Researcher: A lone tryptophan marks the site on our target, the PRC barrel domain of ribosome maturation factor RimM from Synechococcus sp.

The target sequence is: PEEYHYSDLIGLAVYHQGRLLGHVSAIWAAGQDVLEIATPDKRQVLIPFVKALVPVVDLEKGELQVQPPPGL

The starting nanobody is: EVQLVESGGGLVQPGRSLTLSCAASGFTISSFGMGWYRQAPGKQRELVAAILNNEILYADSVKGRFTISRDNAKNSIYLQMNSLRPEDTALYYCARMDSTGGMYVADVWGQGTQVTVSS

Predicted complex (target, then binder):
């Protein structure tokens, strides 16, 4: 399984279907980790950090890909 | 109409407690994520605590002092704030978070209730 240090995830660009959603601004520790995403329009977005919702983590490109439902 | 109405703010001395309430109307809170955010003058709005389906989140700065809870019968959430500090001074907002598809996007906000912690 892939393990990531929280500091490696802060600041990564977050993409949904090729479109920039925002950047990781914080990580919240709970039963599972939850990513907070800073968006350009200052929406408050929290994404559970699980493979089904965050299938791609590319630290070399500084990017995450997410698969949220339509309407994000 | 969908509304969130916060109450319970006030001026208190350091070390004291307050309980904030957020009454929801126009939707059932059990179907959504719910959270408390706060914003001090000149600062960005920050998440304080949230109930997300089966998870409860707290900011590190409030963990152990604040408790979020939900009462589905009253369609309300609460924030019990103990051991208040001057840095907790802020306008506190209740937020509904749409959880379609497993992620949470805040889409309804209350008007806020002011908490001021000062000698």
């Amino acid at each position: 399984p892939e393990e990531y240090h929280y500091s490696d995830l802060i600041g990564l660009a977050v993409y949904h279907q090729g479109r920039l959603l925002g950047h990781v601004s914080a990580i919240w520790a709970a039963g599972q980790d939850v990513l907070e995403i800073a968006t350009p329009d200052k929406r408050q977005v929290l994404i559970p950090f699980v493979k089904a919702l965050v299938p791609v983590v590319d630290l070399e490109k500084g990017e995450l890909q997410v698969q949220p439902p339509p309407g994000l | 109409e969908v509304q969130l109405v916060e109450s319970g703010g006030g001026l208190v001395q350091p070390g004291r407690s307050l309980t904030l309430s957020c009454a929801a109307s126009g939707f059932t809170i059990s179907s959504f994520g719910m959270g408390w955010y706060r914003q001090a003058p000149g600062k960005q709005r920050e998440l304080v605590a949230a109930i997300l389906n089966n998870e409860i989140l707290y900011a590190d700065s409030v963990k152990g002092r604040f408790t979020i809870s939900r009462d589905n019968a009253k369609n309300s959430i609460y924030l019990q704030m103990n051991s208040l500090r001057p840095e907790d001074t802020a306008l506190y907002y209740c937020a509904r978070m749409d959880s379609t598809g497993g992620m949470y996007v805040a889409d309804v906000w209350g008007q806020g209730t002011q908490v001021t912690v000062s000698s």

How do they meet?

Modeller: All structures and outcomes here are computed rather than measured, and real binding may differ. Numbering is sequential along each chain, not by antibody convention. The binder's L47, L57 and A59 gather around that tryptophan, W28, while its L47 and L52 touch target L46. Its CDR3 loop follows a target strand, making backbone hydrogen bonds to Q44 and L46.

Researcher: Does V105→E make this binder stickier to the target?

Modeller: Yes, it is predicted to be stickier. In CDR3, valine touches target V45. Glutamate keeps that contact and adds a salt bridge to target R43, which probably outweighs the lost backbone hydrogen bond between binder A106 and target Q44. This mutant becomes the reference, the design we build on and compare against.

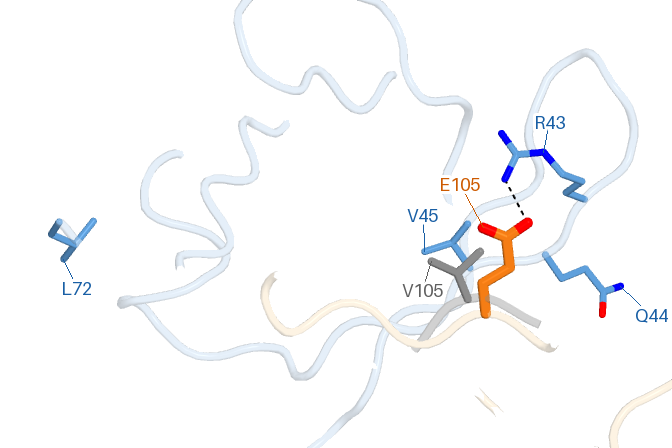
V105→E is shown near target R43, Q44 and V45, with the old side chain gray, the new one orange and target residues blue. The close-ups each come from a single predicted structure, whose polar contacts are dashed; the text goes by what most predictions agree on, which may be fewer bonds.

Researcher: What is the net effect of E55→Y, Y58→R, G102→S and Y104→V together?

Modeller: A large net loss in predicted binding. Position 55 gives up its hydrogen bonds to the target backbone, position 104 leaves target P48, and binder L52 leaves target L46. S102 gains contact with target L53, but the individual effects cannot be separated.

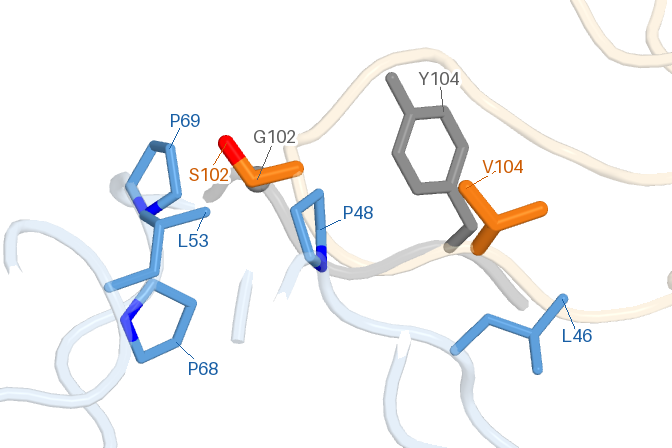
G102→S and Y104→V appear with target L46, P48 and L53.

Researcher: Would M103→F likely compromise the binder's hold?

Modeller: Unlikely; the predicted hold stays about the same. Both side chains rest against target V45 and I47, and the ring also reaches H16, V66 and Q67. The wider contact brings no clear benefit, so methionine stays.

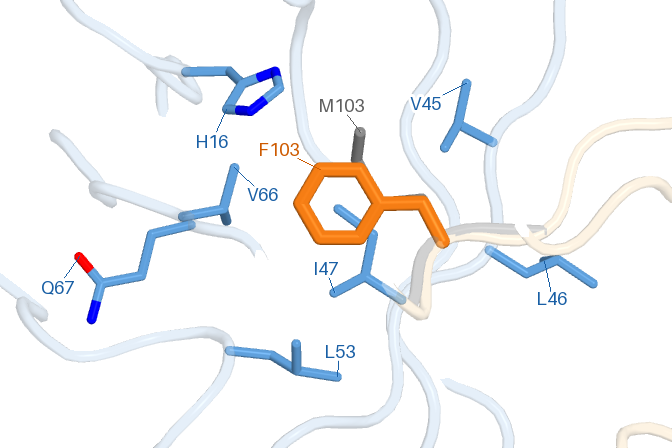
M103→F is shown among target H16, V45, I47, V66 and Q67.

Researcher: By your best estimate, does L57→V strengthen, weaken or preserve binding?

Modeller: Weakens it greatly, by this prediction. This CDR2 leucine spans target W28 and V34, whereas the shorter valine reaches only V34. Losing nonpolar contact with the tryptophan plausibly contributes.

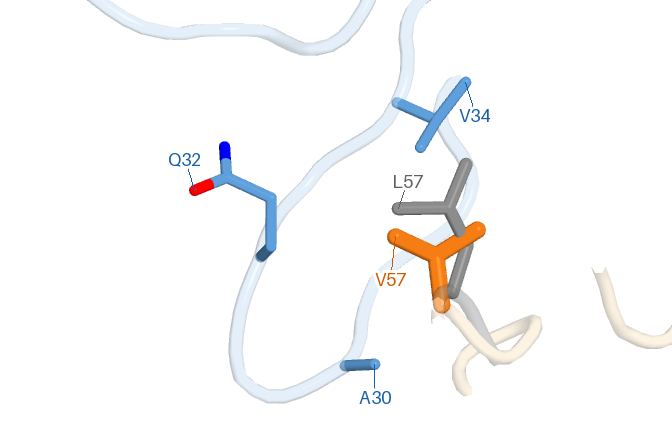
L57→V appears near target A30, Q32 and V34, with the old binder overlaid on the new pose.

Researcher: After E55→L, how well does this binder bind?

Modeller: Better than before, the model predicts, and this becomes the reference. The CDR2 glutamate hydrogen-bonds to the backbone of target G31 and Q32. Leucine gives that up and lies against target Q32 and P48, suggesting that a nonpolar side chain suits this spot beside the proline ring.

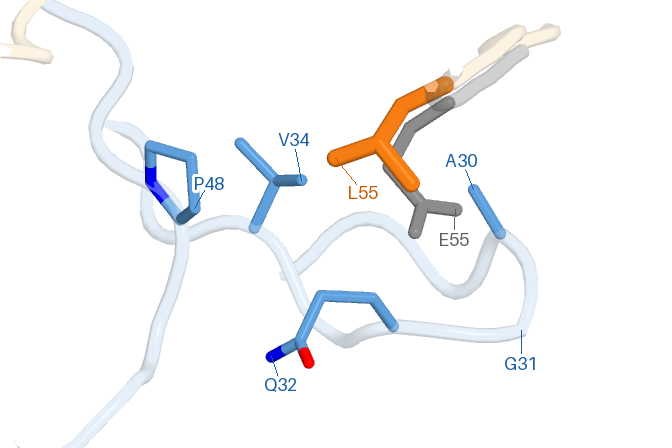
E55→L is shown beside target G31, Q32 and P48.

Researcher: Does L57→W make it stickier?

Modeller: No, far less sticky in the prediction. Leucine fits against target W28 and V34, but with tryptophan the binder cannot be placed reliably. The ring may be too bulky, though no dependable contacts confirm that.

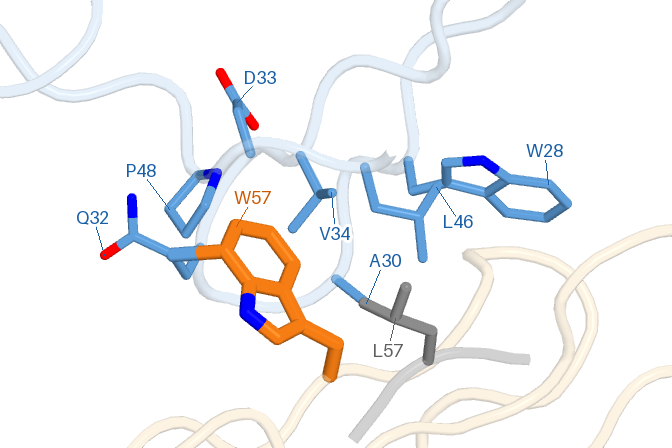
L57→W appears with target W28, A30 and V34.

Researcher: What is the net effect of L55→Q, L57→Q, Y58→I and E105→P?

Modeller: A large net loss in modelled binding, with no trustworthy arrangement of the complex. Two interface leucines turn polar, and proline cannot form the salt bridge to target R43. Any of these could hurt, but none is isolated.

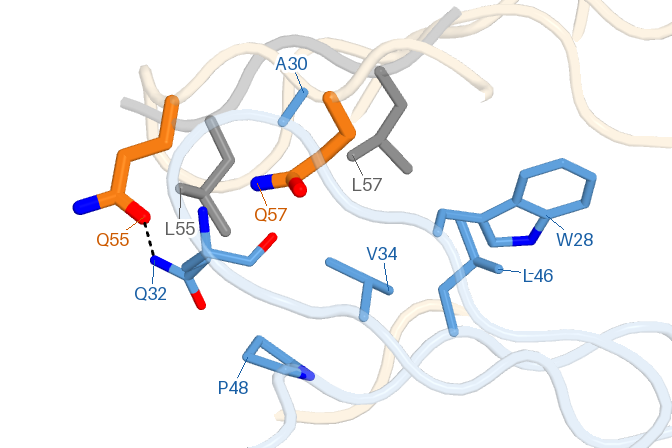
L57→Q and L55→Q are shown with target W28, Q32, V34 and P48.

Researcher: Would E105→Y likely compromise the hold?

Modeller: Yes, the hold is expected to loosen. Glutamate sits against target R43 and V45, while tyrosine only grazes Q44 and V45. The missing charge pair is the likely cost.

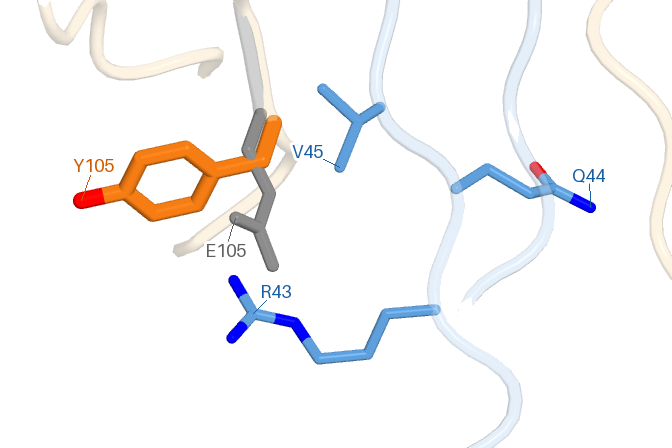
E105→Y appears beside target R43, Q44 and V45.

Researcher: What is your best estimate for E105→T?

Modeller: It weakens binding, by this prediction. Threonine is short and neutral, merely brushing target R43, Q44 and V45, and binder L55 also loses target P48. Polarity alone apparently cannot replace the salt bridge, so E105 stays.

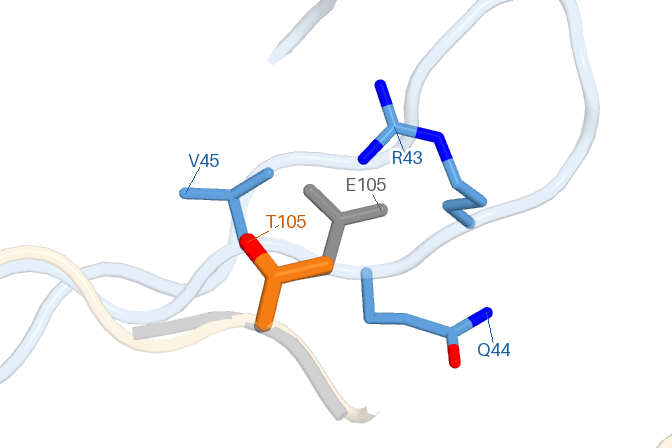
E105→T is shown beside target R43, Q44 and V45.

Researcher: After L52→V, A59→D, T100→A and G102→L, how well does it bind?

Modeller: Less well than before, the model predicts. The shortened residue 52 nearly loses target L46, and D59 puts a charge against target W28. L102 gains target L53, while L55 leaves target P48. Poorer nonpolar contact may be responsible, but no single change can be blamed.

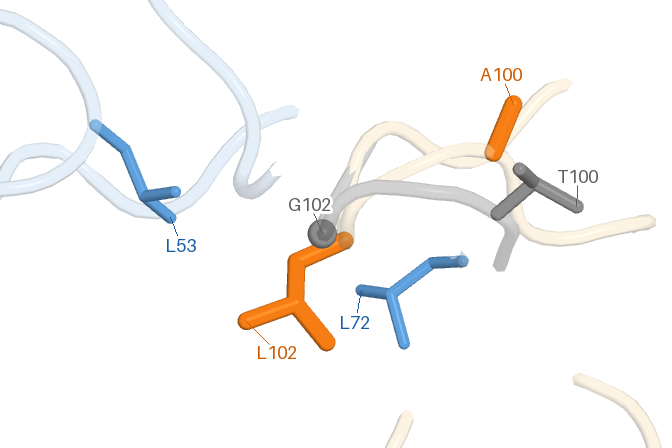
G102→L and T100→A appear with target L53 and L72.

Researcher: Do N53→E, N54→G, M97→L and D98→L make it stickier?

Modeller: No, it is predicted to be much less sticky. Of these residues, only M97 even grazes the target, at L46, so the effect may come through loop shape. Binder L52, L55 and M103 lose target L46, P48 and V45 respectively, and new contacts around target Q44 apparently fail to compensate.

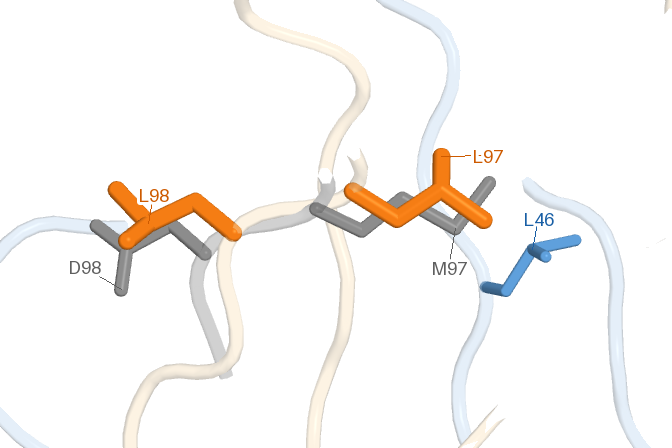
M97→L and D98→L are shown with target L46.

Researcher: What is the net effect of Y104→L alone?

Modeller: A large net loss in computed binding. The backbone hydrogen bond to target L46 survives, but binder L52 slips from target L46 and binder L55 from target P48. The tyrosine may therefore support the surrounding interface in a way leucine cannot.

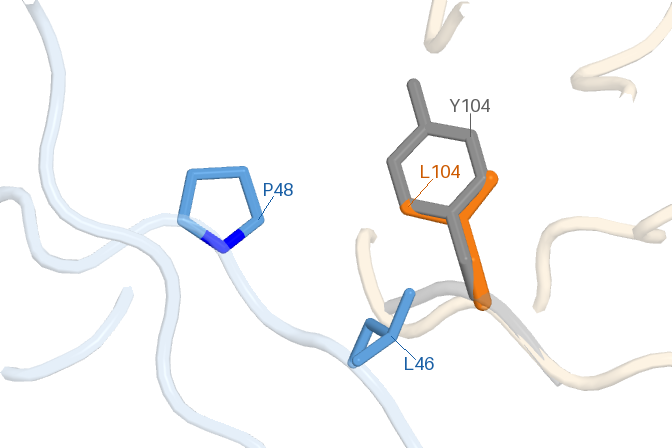
Y104→L appears near target L46 and P48.

Researcher: Would L57→I, Y58→I, A59→F and Y104→F together compromise the hold?

Modeller: Yes, severely, according to the prediction. I57 still meets target W28 and V34, F59 still meets W28, and F104 keeps the backbone bond while adding target P48. Only a faint touch between position 58 and the tryptophan disappears, so the contacts do not explain the drop.

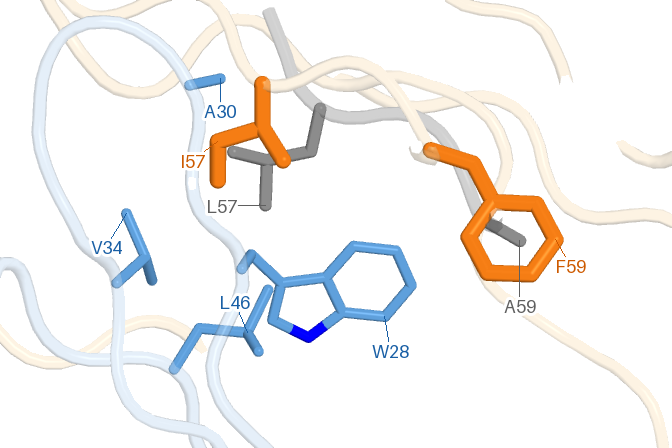
L57→I and A59→F are shown with target W28, V34 and L46.

Researcher: Would you estimate that N54→E strengthens, weakens or preserves binding?

Modeller: Preserves it, by this prediction. Neither side chain at this CDR2 position keeps contact with the target, which may be why the charge matters little. The reference retains N54.

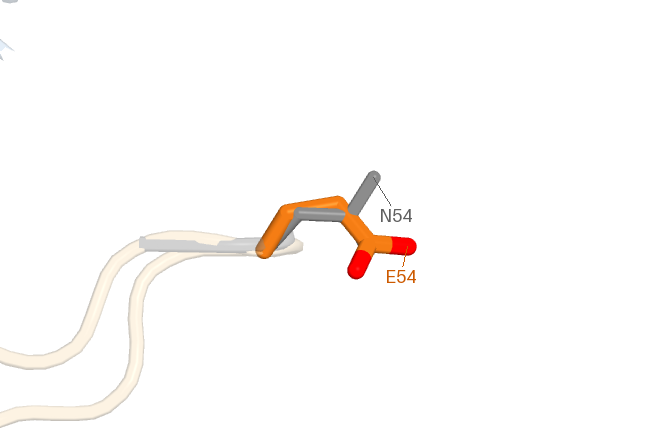
N54→E is shown with no target residue close enough to draw.

Researcher: After I29→V, Y58→I, M97→L and T100→D, how well does it bind?

Modeller: Better than before, in the model, and all four changes enter the reference. Positions 29 and 100 have no lasting target contact, while 58 and 97 still only skim target W28 and L46. Binder L57 gains target A30 as L55 loses target P48. A subtle repositioning is possible, but the contacts identify no clear cause.

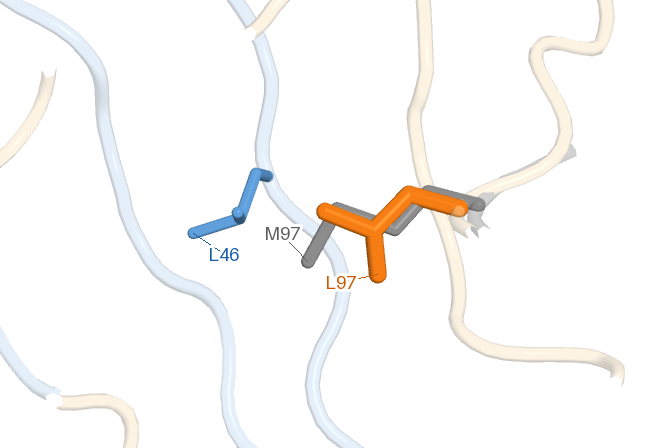
M97→L appears near target L46.

Researcher: Does I58→L make it stickier?

Modeller: No, it is predicted to be about equally sticky. Both isomers make only glancing contact with target W28, so their branching probably matters little. I58 stays.

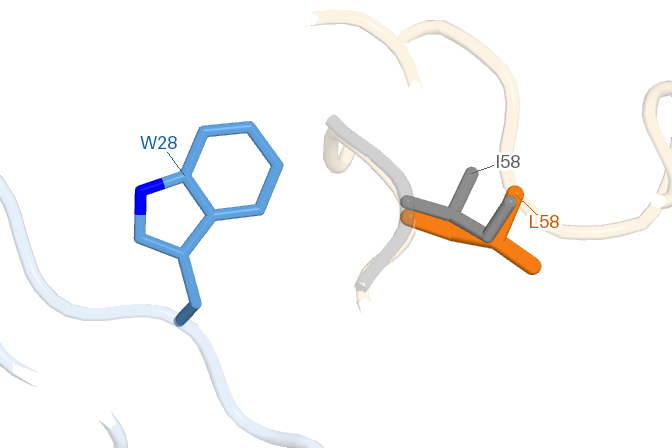
I58→L is shown near target W28.

Researcher: What is the net effect of L57→D?

Modeller: A large net loss in expected binding. Aspartate stays against target W28 and V34 and hydrogen-bonds to the backbone of A30, and other binder residues even gain contacts. Placing a charge on this nonpolar patch, with less access to water, probably costs more than those contacts return.

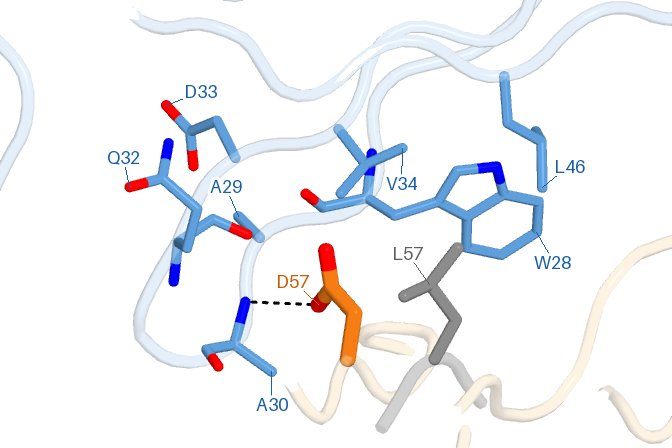
L57→D appears among target W28, A30 and V34.

Researcher: Which design comes out best overall?

Modeller: The one carrying I29→V, E55→L, Y58→I, M97→L, T100→D and V105→E. It is predicted to bind far better than the starting nanobody, with a confidently modelled interface.

Its sequence is: EVQLVESGGGLVQPGRSLTLSCAASGFTVSSFGMGWYRQAPGKQRELVAAILNNLILIADSVKGRFTISRDNAKNSIYLQMNSLRPEDTALYYCARLDSDGGMYEADVWGQGTQVTVSS

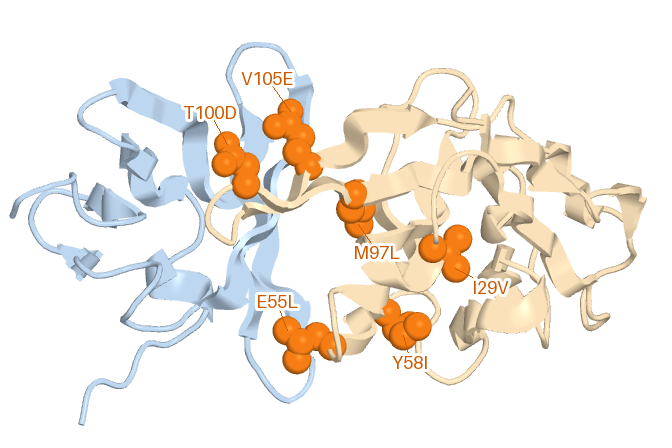
The final complex shows the target in pale blue, the binder in pale orange and side chains that differ from the start as orange spheres.

Researcher: So what does this target want from a binder?

Modeller: The predictions favor nonpolar cover for target W28, V34 and L46, supplied by binder L47, L52, L57 and A59. Position 57 looks especially demanding, since leucine far outperforms smaller valine, bulkier tryptophan and charged aspartate. At binder position 55, beside target Q32, leucine is preferred to glutamate despite the lost hydrogen bonds.

Along the target strand, they favor a large nonpolar side chain at binder position 103, either methionine or phenylalanine, against target V45 and I47. They also favor keeping tyrosine at 104, whose backbone pairs with target L46, and glutamate at 105 to meet target R43.

Binder positions 54 and 58 appear to allow some variation. The predictions argue against resizing or charging L57, replacing Y104 with an aliphatic residue, or removing the negative charge at 105. They also caution against judging by added contacts alone: each side chain needs to match the shape and chemistry of the patch it meets.